# Shaping a minibinder against a CHAP domain-containing protein

Our target is a CHAP domain-containing protein from the Bacteroidota/Chlorobiota group.

Target sequence: MNSRTITLLMRYFWWLLLFFFLPSPLLLGRLVDTAQHYVGIKEEGQNRGYWIEKFQRLVGIPKGSPWCAAFVSWVLEQNKCKNPTTRSGVALKFVNKQSVKAKEVAKGYKKVGRNWLVIWKRGNSYKGHIGIVVNWGKISGETIEGNTGNGDIREGDGIYRKKRDIISTQSFKIEYFTPTEFSK

The starting minibinder, 71 residues long: DDDDDARFAAQRAETLRIARASGSREEAMRRLKAAAKAKGTDVDLVPKGNNFYVITDDGNIFKITPEHIKQ

This is the structural model for those sequences.
């Protein structure tokens, strides 16, 4: 083994040590990082597909069920999230005592940031939608959402990173934000 | 659901109608506040840049632009 070969192996070893000894609590266990891994997954039929069916199975809902909350539940479970402990196919079950109202965020009374959950509600119904906040200002931010599309309306064909705002354009609107143990 | 959509559309249309008829941003804000009070509710009016936001008690947030307001 010549000197150049030993030098290359030592440089590779140092690179591996840097990888193993760069611990950051922000590199692991973050909901946004996990969710980003799934961006680009699309349905294989209406509310169906390999990954979508895994999400549905996690929360015990039938194949073909709306799956936005099942996806969020999957992301929480992959990070072993303990606040919230909720795992459900029902978006509105993610509203809890720690949730803040979207109107309080819009007024600037409450702050929302990375790894929060964002929750839509449709009027008086039990129907909701949910996503994971990448970043948020007062009126707008970025999210990662399952069972959504490229448009502004709720139309599900996959997992997308989206620009969203709190401005109401229909009765189905952002109403709550829920912190998680990974919130900033 | 259809009823929720109809109520939302009516509330939005009323908000825009009042703003358009007002002639100025300040008058739009006054009229929107007064109209809400007359119905036994309230709104918060949050200016931002050339726009303002109408935040209803039931959690709707409408954006009012200079184009909405007749000058």
């Amino acid at each position: 083994m010549n000197s150049r070969t030993i030098t290359l192996l030592m440089r590779y070893f140092w690179w591996l040590l840097l990888f193993f000894f760069l611990p950051s609590p922000l590199l692991l266990g973050r909901l946004v990082d996990t969710a980003q891994h799934y961006v680009g997954i699309k349905e294989e039929g209406q509310n169906r597909g390999y990954w979508i069916e895994k999400f549905q199975r996690l929360v015990g809902i039938p194949k073909g069920s709306p799956w936005c909350a099942a996806f969020v539940s999957w992301v929480l479970e992959q990070n072993k999230c303990k606040n919230p402990t909720t795992r459900s196919g029902v978006a509105l079950k993610f509203v809890n005592k720690q949730s803040v109202k979207a109107k309080e965020v819009a007024k600037g009374y409450k702050k929302v940031g990375r790894n929060w959950l964002v929750i839509w509600k449709r009027g008086n119904s039990y129907k909701g939608h949910i996503g994971i906040v990448v970043n948020w200002g007062k009126i707008s931010g970025e999210t990662i959402e399952g069972n959504t599309g490229n448009g502004d309306i709720r139309e599900g064909d996959g997992i997308y990173r989206k620009k969203r705002d709190i401005i109401s354009t229909q009765s189905f609107k952002i109403e709550y934000f829920t912190p998680t143990e990974f919130s900033k | 659901d259809d009823d929720d959509d109809a109520r939302f559309a009516a509330q939005r249309a009323e908000t825009l109608r009042i703003a358009r008829a007002s002639g100025s941003r300040e008058e739009a804000m006054r009229r929107l506040k007064a109209a809400a009070k007359a119905k036994g509710t309230d709104v918060d009016l949050v200016p931002k840049g050339n726009n303002f936001y109408v935040i209803t008690d039931d959690g709707n947030i409408f954006k009012i632009t200079p184009e909405h307001i007749k000058q």

Every structure and outcome here is computed, with no binding measurement behind it.

How does this design sit? In the binder's third strand, I61 makes backbone hydrogen bonds with target S168 and rests against I166 and I167. Binder Y53 covers target I139 and I167, while I55 lies against a target helix at K103, A106 and K107. From the binder's first helix, F8 leans on the target loop from S168 to Q170 and on S171, and D5 forms a salt bridge with target R122. Throughout, residues numbered above 100 belong to the target.

## 1. D5Q and I55D

Are D5Q and I55D good or bad for binding? Bad, the prediction says, so we keep the starting design.

The variant has no reliable placement on the target. Glutamine lacks the charge that paired D5 with R122. Aspartate might seem a match for target K103 and K107, but lysines also have long hydrocarbon stems, which, along with A106, plausibly suit isoleucine better. Either substitution could be responsible.

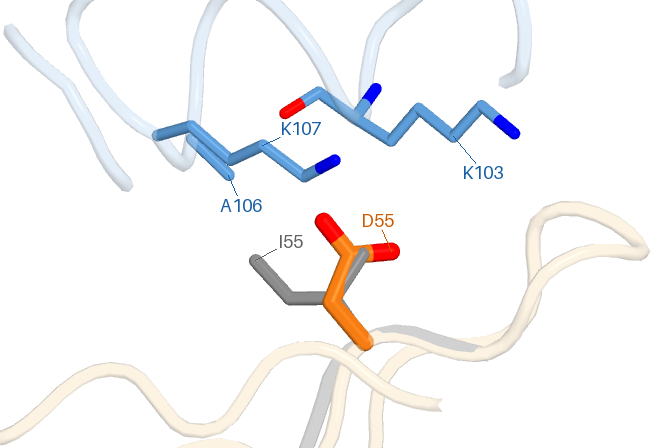
I55D is overlaid on the earlier pose beside target K103, A106 and K107, with the old side chain gray, the new one orange and target residues blue. In every panel, a dashed line is a polar contact in that particular model; only those that persist from model to model count as bonds in the text.

## 2. F8N and D58Q

Does binding go up, go down or stay flat after F8N and D58Q? It is predicted to go down, and both are dropped.

No dependable pose emerges. Binder D58, in a loop, had no lasting contact with the target, whereas F8 covered S168 through S171. Suspicion therefore falls on swapping a broad nonpolar ring for a small polar amide, though the pairing prevents proof.

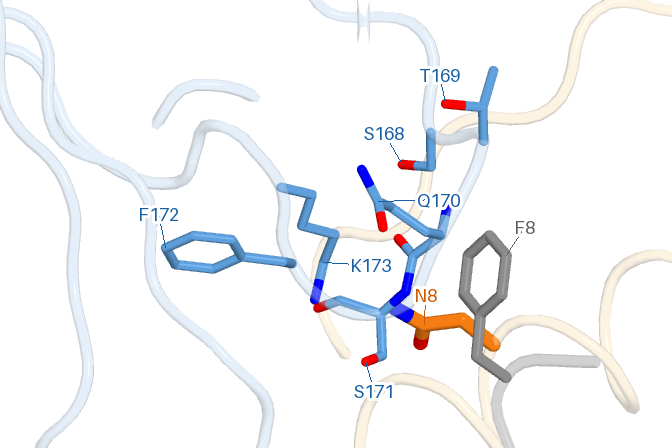
F8N is laid onto the earlier pose, next to target residues S168 through K173.

## 3. D4V and D5S

What should D4V and D5S do to target engagement? Probably weaken it, leaving the starting design as the running best.

The model cannot place this variant with confidence. In the binder's first helix, D4 touched target G123 and hydrogen-bonded to the backbone of N124, a bond valine's side chain cannot make. Serine might still bond to S171, but cannot replace D5's salt bridge. Losing these polar links may loosen the helix.

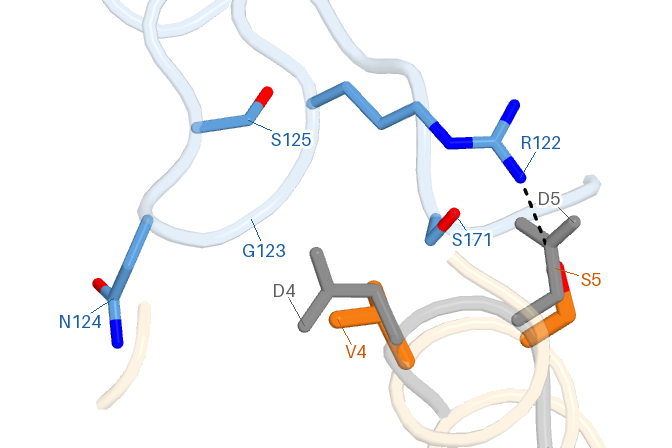
D4V and D5S are shown with target R122, G123, N124, S125 and S171.

## 4. Y53F and I55Q

Do Y53F and I55Q help or hurt? They are expected to hurt, and neither is kept.

Both sit in the binder's second strand, and the resulting pose is uncertain. Phenylalanine retains the ring that met target I139 and I167, shedding only a hydroxyl. Glutamine is the bigger chemical change, bringing a polar group toward A106, so it is the likelier cause.

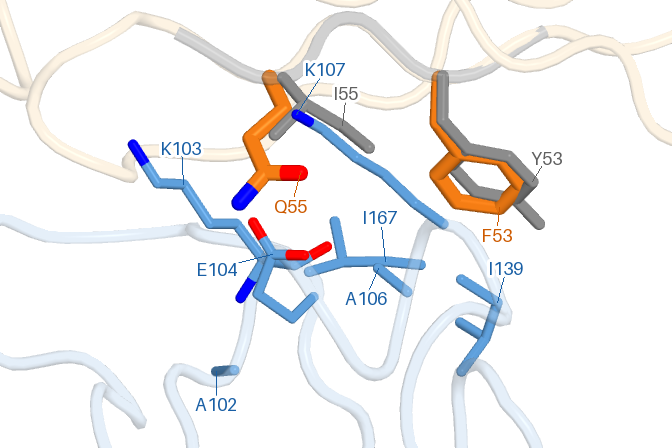
I55Q and Y53F are superimposed on the earlier pose near target K103, A106, K107, I139 and I167.

## 5. F8L and K48Y

Up, down or flat after F8L and K48Y? Sharply up in predicted binding, and this variant becomes the running best.

Binder K48, in the first strand, had no regular partner. Tyrosine now lies against target K138 and I139, where a ring can cover nonpolar surface. L8 keeps phenylalanine's contacts with S168, T169 and Q170 but releases S171, whose backbone now hydrogen-bonds to binder D5. Some packing by binder D4, I55 and I61 disappears. The new tyrosine contact is an attractive explanation, but we cannot separate it from the leucine.

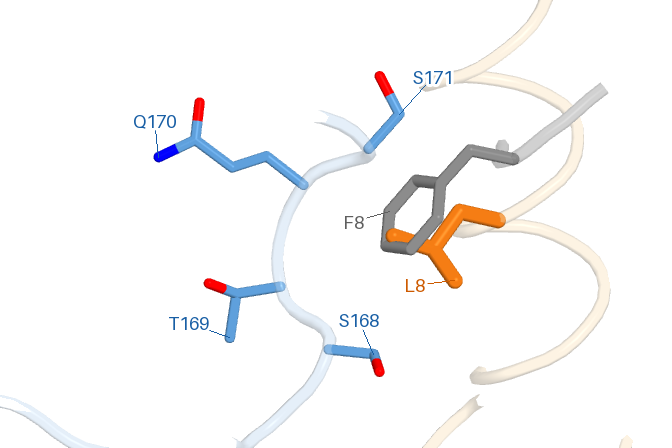
F8L appears against target S168, T169, Q170 and S171.

## 6. L8M and N60R

What follows for engagement from L8M and N60R? Probably a much weaker hold, so the running best stands.

No trustworthy pose is found. In the binder's third strand, N60 touched target S168 and hydrogen-bonded to K173, and arginine would bring a like charge toward that lysine. Methionine stays nonpolar, but is more flexible than leucine and may settle less well on the target loop.

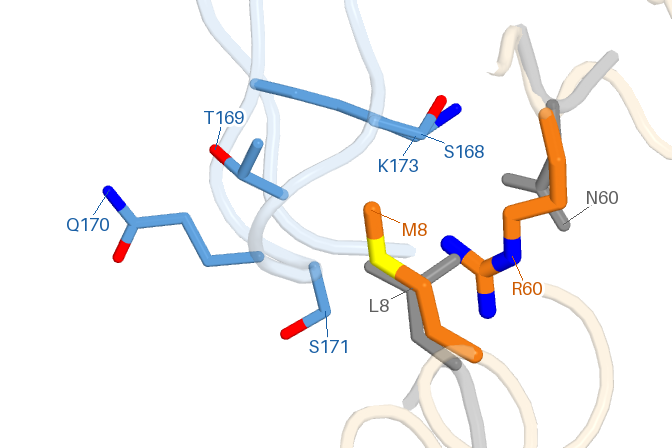
L8M and N60R are placed on the earlier pose beside target S168 through S171 and K173.

## 7. D44W and I61F

Good or bad: D44W with I61F? Very bad for modelled binding, and we discard both.

The binder's position becomes unresolved. Tryptophan removes the salt bridge from binder D44, in the first strand, to target K107. Phenylalanine adds bulk where I61 met I166 and paired its backbone with S168. Lost attraction, a poorer fit or both could contribute.

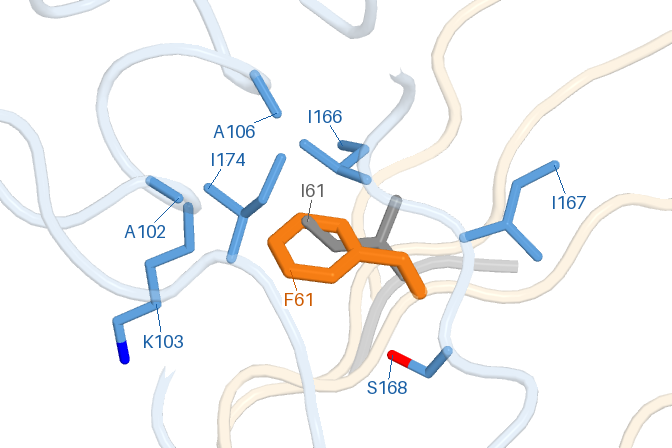
I61F is shown among target residues including K103, A106, I166, I167 and S168.

## 8. L8I and I61F

Which way does binding move with L8I and I61F? Far down, by prediction, so neither carries forward.

Here we do have a pose. Binder I8 touches S168 through S171, and F61 keeps the backbone bonds to S168 while reaching K103. New salt bridges join binder D5 to R154 and D44 to K103. However, binder I55 loses A106, D57 loses its bond to K103, and F62 leaves S168. The ring may displace its neighbours, and isoleucine is less suited to a helix than leucine, but these contacts do not explain so large a fall.

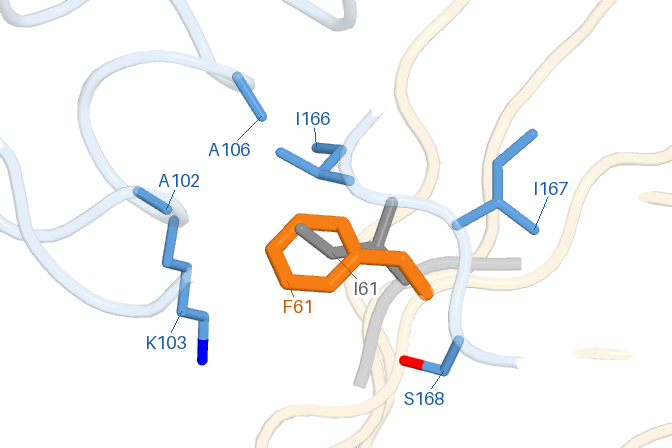
I61F is drawn with target A102, K103, A106, I166, I167 and S168.

## 9. L8K and V46I

How should L8K and V46I affect engagement? They probably weaken it greatly, and the running best is unchanged.

The variant finds no convincing seat. Lysine puts a charge where leucine covered the target loop, perhaps at the cost of stripping away water. Binder V46, in the first strand, only grazed A106, K107 and K138, and we cannot tell whether its extra carbon matters.

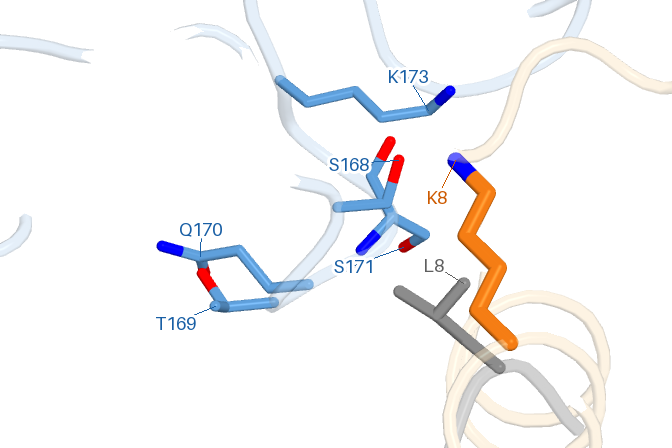
L8K is overlaid on the earlier pose near target S168 through S171 and K173.

## 10. D1E and H68Q

Are D1E and H68Q good or bad? Good for predicted binding, and both join the running best.

At the binder's tip, D1 only brushed target R122 and S171. The longer glutamate rests against R122, a chemically agreeable neighbour, although no salt bridge appears. Position 68, in the binder's third helix, makes no consistent contact before or after. Elsewhere, binder Y48 bonds to the backbone of K138, I55 regains K103 and I61 reaches A106, while L8 loses T169 and D44 stops packing against K107. The benefit may come from several small adjustments.

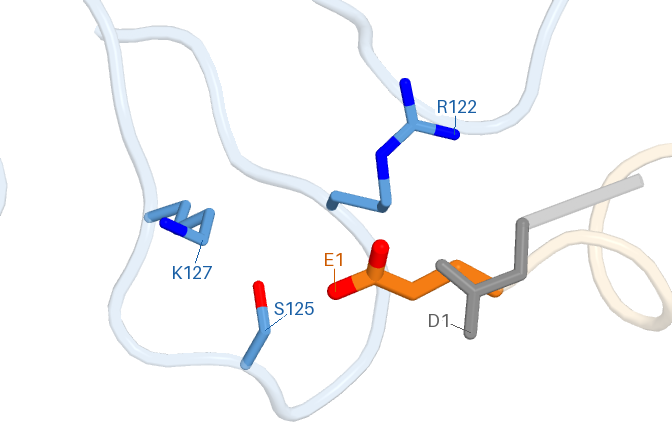
D1E is shown alongside target R122, S125 and K127.

## 11. P47E and I61W

Up, down or flat with P47E and I61W? Steeply down in the calculation, so both are set aside.

The pose is too uncertain to read. Binder P47 scarcely met target K138, although replacing a proline can alter the strand around it. Tryptophan is much larger than the isoleucine nestled against A106 and I166. As with phenylalanine, a ring may fit this space poorly.

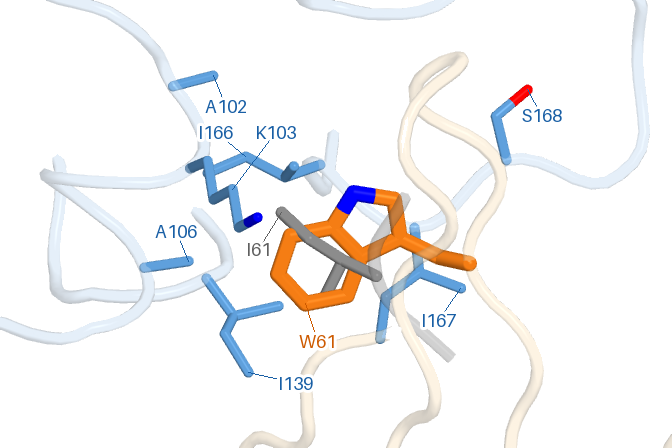
I61W is pictured with target residues including A106, I139, I166, I167 and S168.

## 12. M29K and P47K

What do we expect of engagement after M29K and P47K? Probably stronger engagement, and this variant takes over as the running best.

Neither new lysine, in the binder's second helix or first strand, holds a contact with the target. Binder Y48 now packs against A106 and moves its hydrogen bond from the backbone of K138 to that of A106. The salt bridge from binder D44 to K107 disappears. Removing proline may let the neighbouring tyrosine settle differently, but the contacts do not establish the cause.

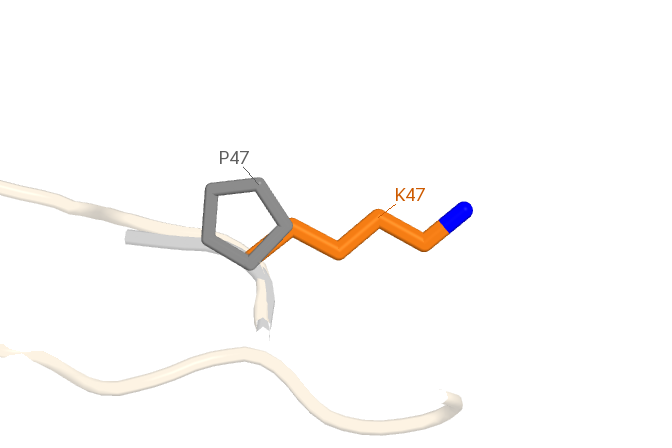
P47K is shown with no target residue close enough to draw.

## 13. I55L and I61E

Good or bad for binding: I55L and I61E? Very bad, according to the prediction, and neither stays.

No credible pose results. Glutamate introduces a charge beside the nonpolar target residues A106 and I166, which is likely costly. Leucine preserves position 55's greasy character, but its different branching may suit the strand and the facing target helix less well.

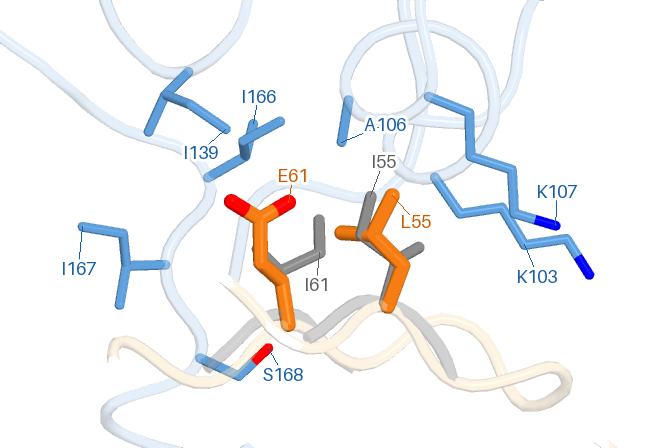
I61E and I55L are laid onto the earlier pose near target K103, A106, K107, I139 and I166 through S168.

## 14. D57G and N60D

Does binding rise, fall or hold after D57G and N60D? It is predicted to fall a long way, so we retain the running best.

Placement is unreliable. Binder D57 bonded to target K103 through its backbone, which glycine could also do, but added flexibility may unsettle that loop. Aspartate puts a charge where N60 packed against S168, and any attraction to K173 is apparently not enough to rescue the pair.

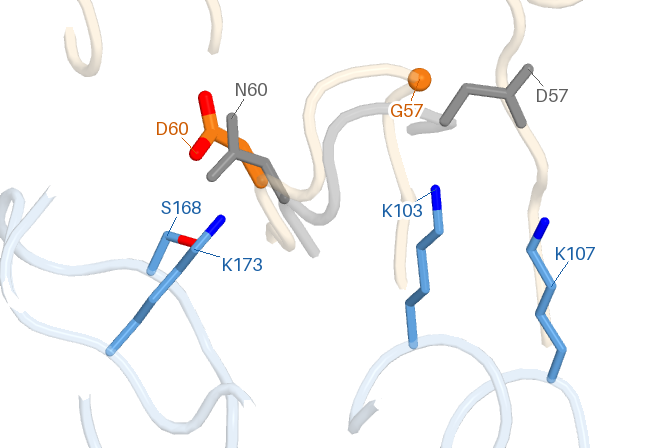
N60D and D57G appear with target K103, K107, S168 and K173.

## 15. D5N and V46L

What is the likely consequence of D5N and V46L for engagement? Probably weaker engagement, and neither is adopted.

Binder N5 keeps the hydrogen bonds to target S171 and touches Q170, but loses the salt bridge to R122. L46 reaches K107, where valine only skimmed A106, and binder I61 loses A106. Since the similarly shaped amide preserves the hydrogen bonds, the missing charge is a plausible cause, though V46L may share the blame.

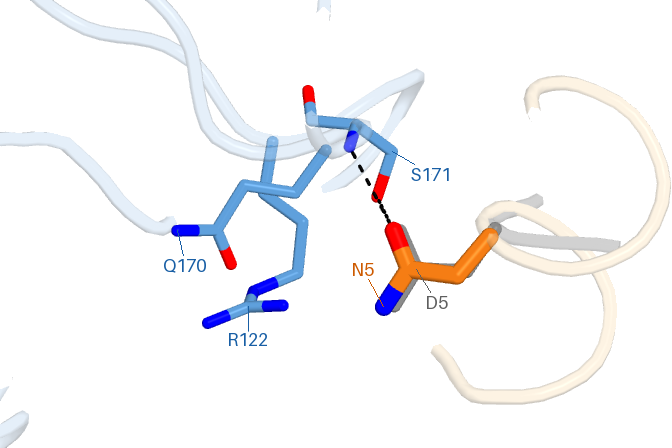
D5N is shown with target R122, Q170 and S171.

## What does this target want?

The best design overall is variant 12, carrying D1E, F8L, M29K, P47K, K48Y and H68Q. Its modelled interface is confident, and its predicted binding is far better than the start's.

Final sequence: EDDDDARLAAQRAETLRIARASGSREEAKRRLKAAAKAKGTDVDLVKYGNNFYVITDDGNIFKITPEQIKQ

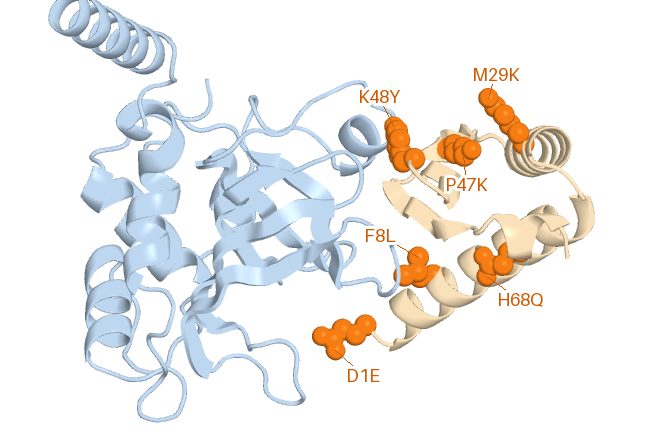
The final complex has the target in pale blue, the binder in pale orange and the side chains that differ from the start as orange spheres.

Every variant changed two positions, so our lessons about single residues remain inferences. The predictions favor a binder strand paired with target S168, with isoleucine at 61 against A106 and I166 and neutral asparagine at 60. Around it they favor isoleucine at 55 against the target helix, tyrosine at 53 over I139 and I167, and tyrosine at 48 against A106, K138 and I139. At the binder's front end, they favor leucine at 8 on the S168 to Q170 loop, aspartate at 5 for R122 and S171, and glutamate at 1 beside R122.

They disfavor rings or an acid at 61, charge at 60, polar side chains at 8 or 55, glycine at 57 and loss of the acid at 5. Even conservative swaps at 8 and 55 appear in variants predicted to bind much worse, so shape seems to matter as well as nonpolar character.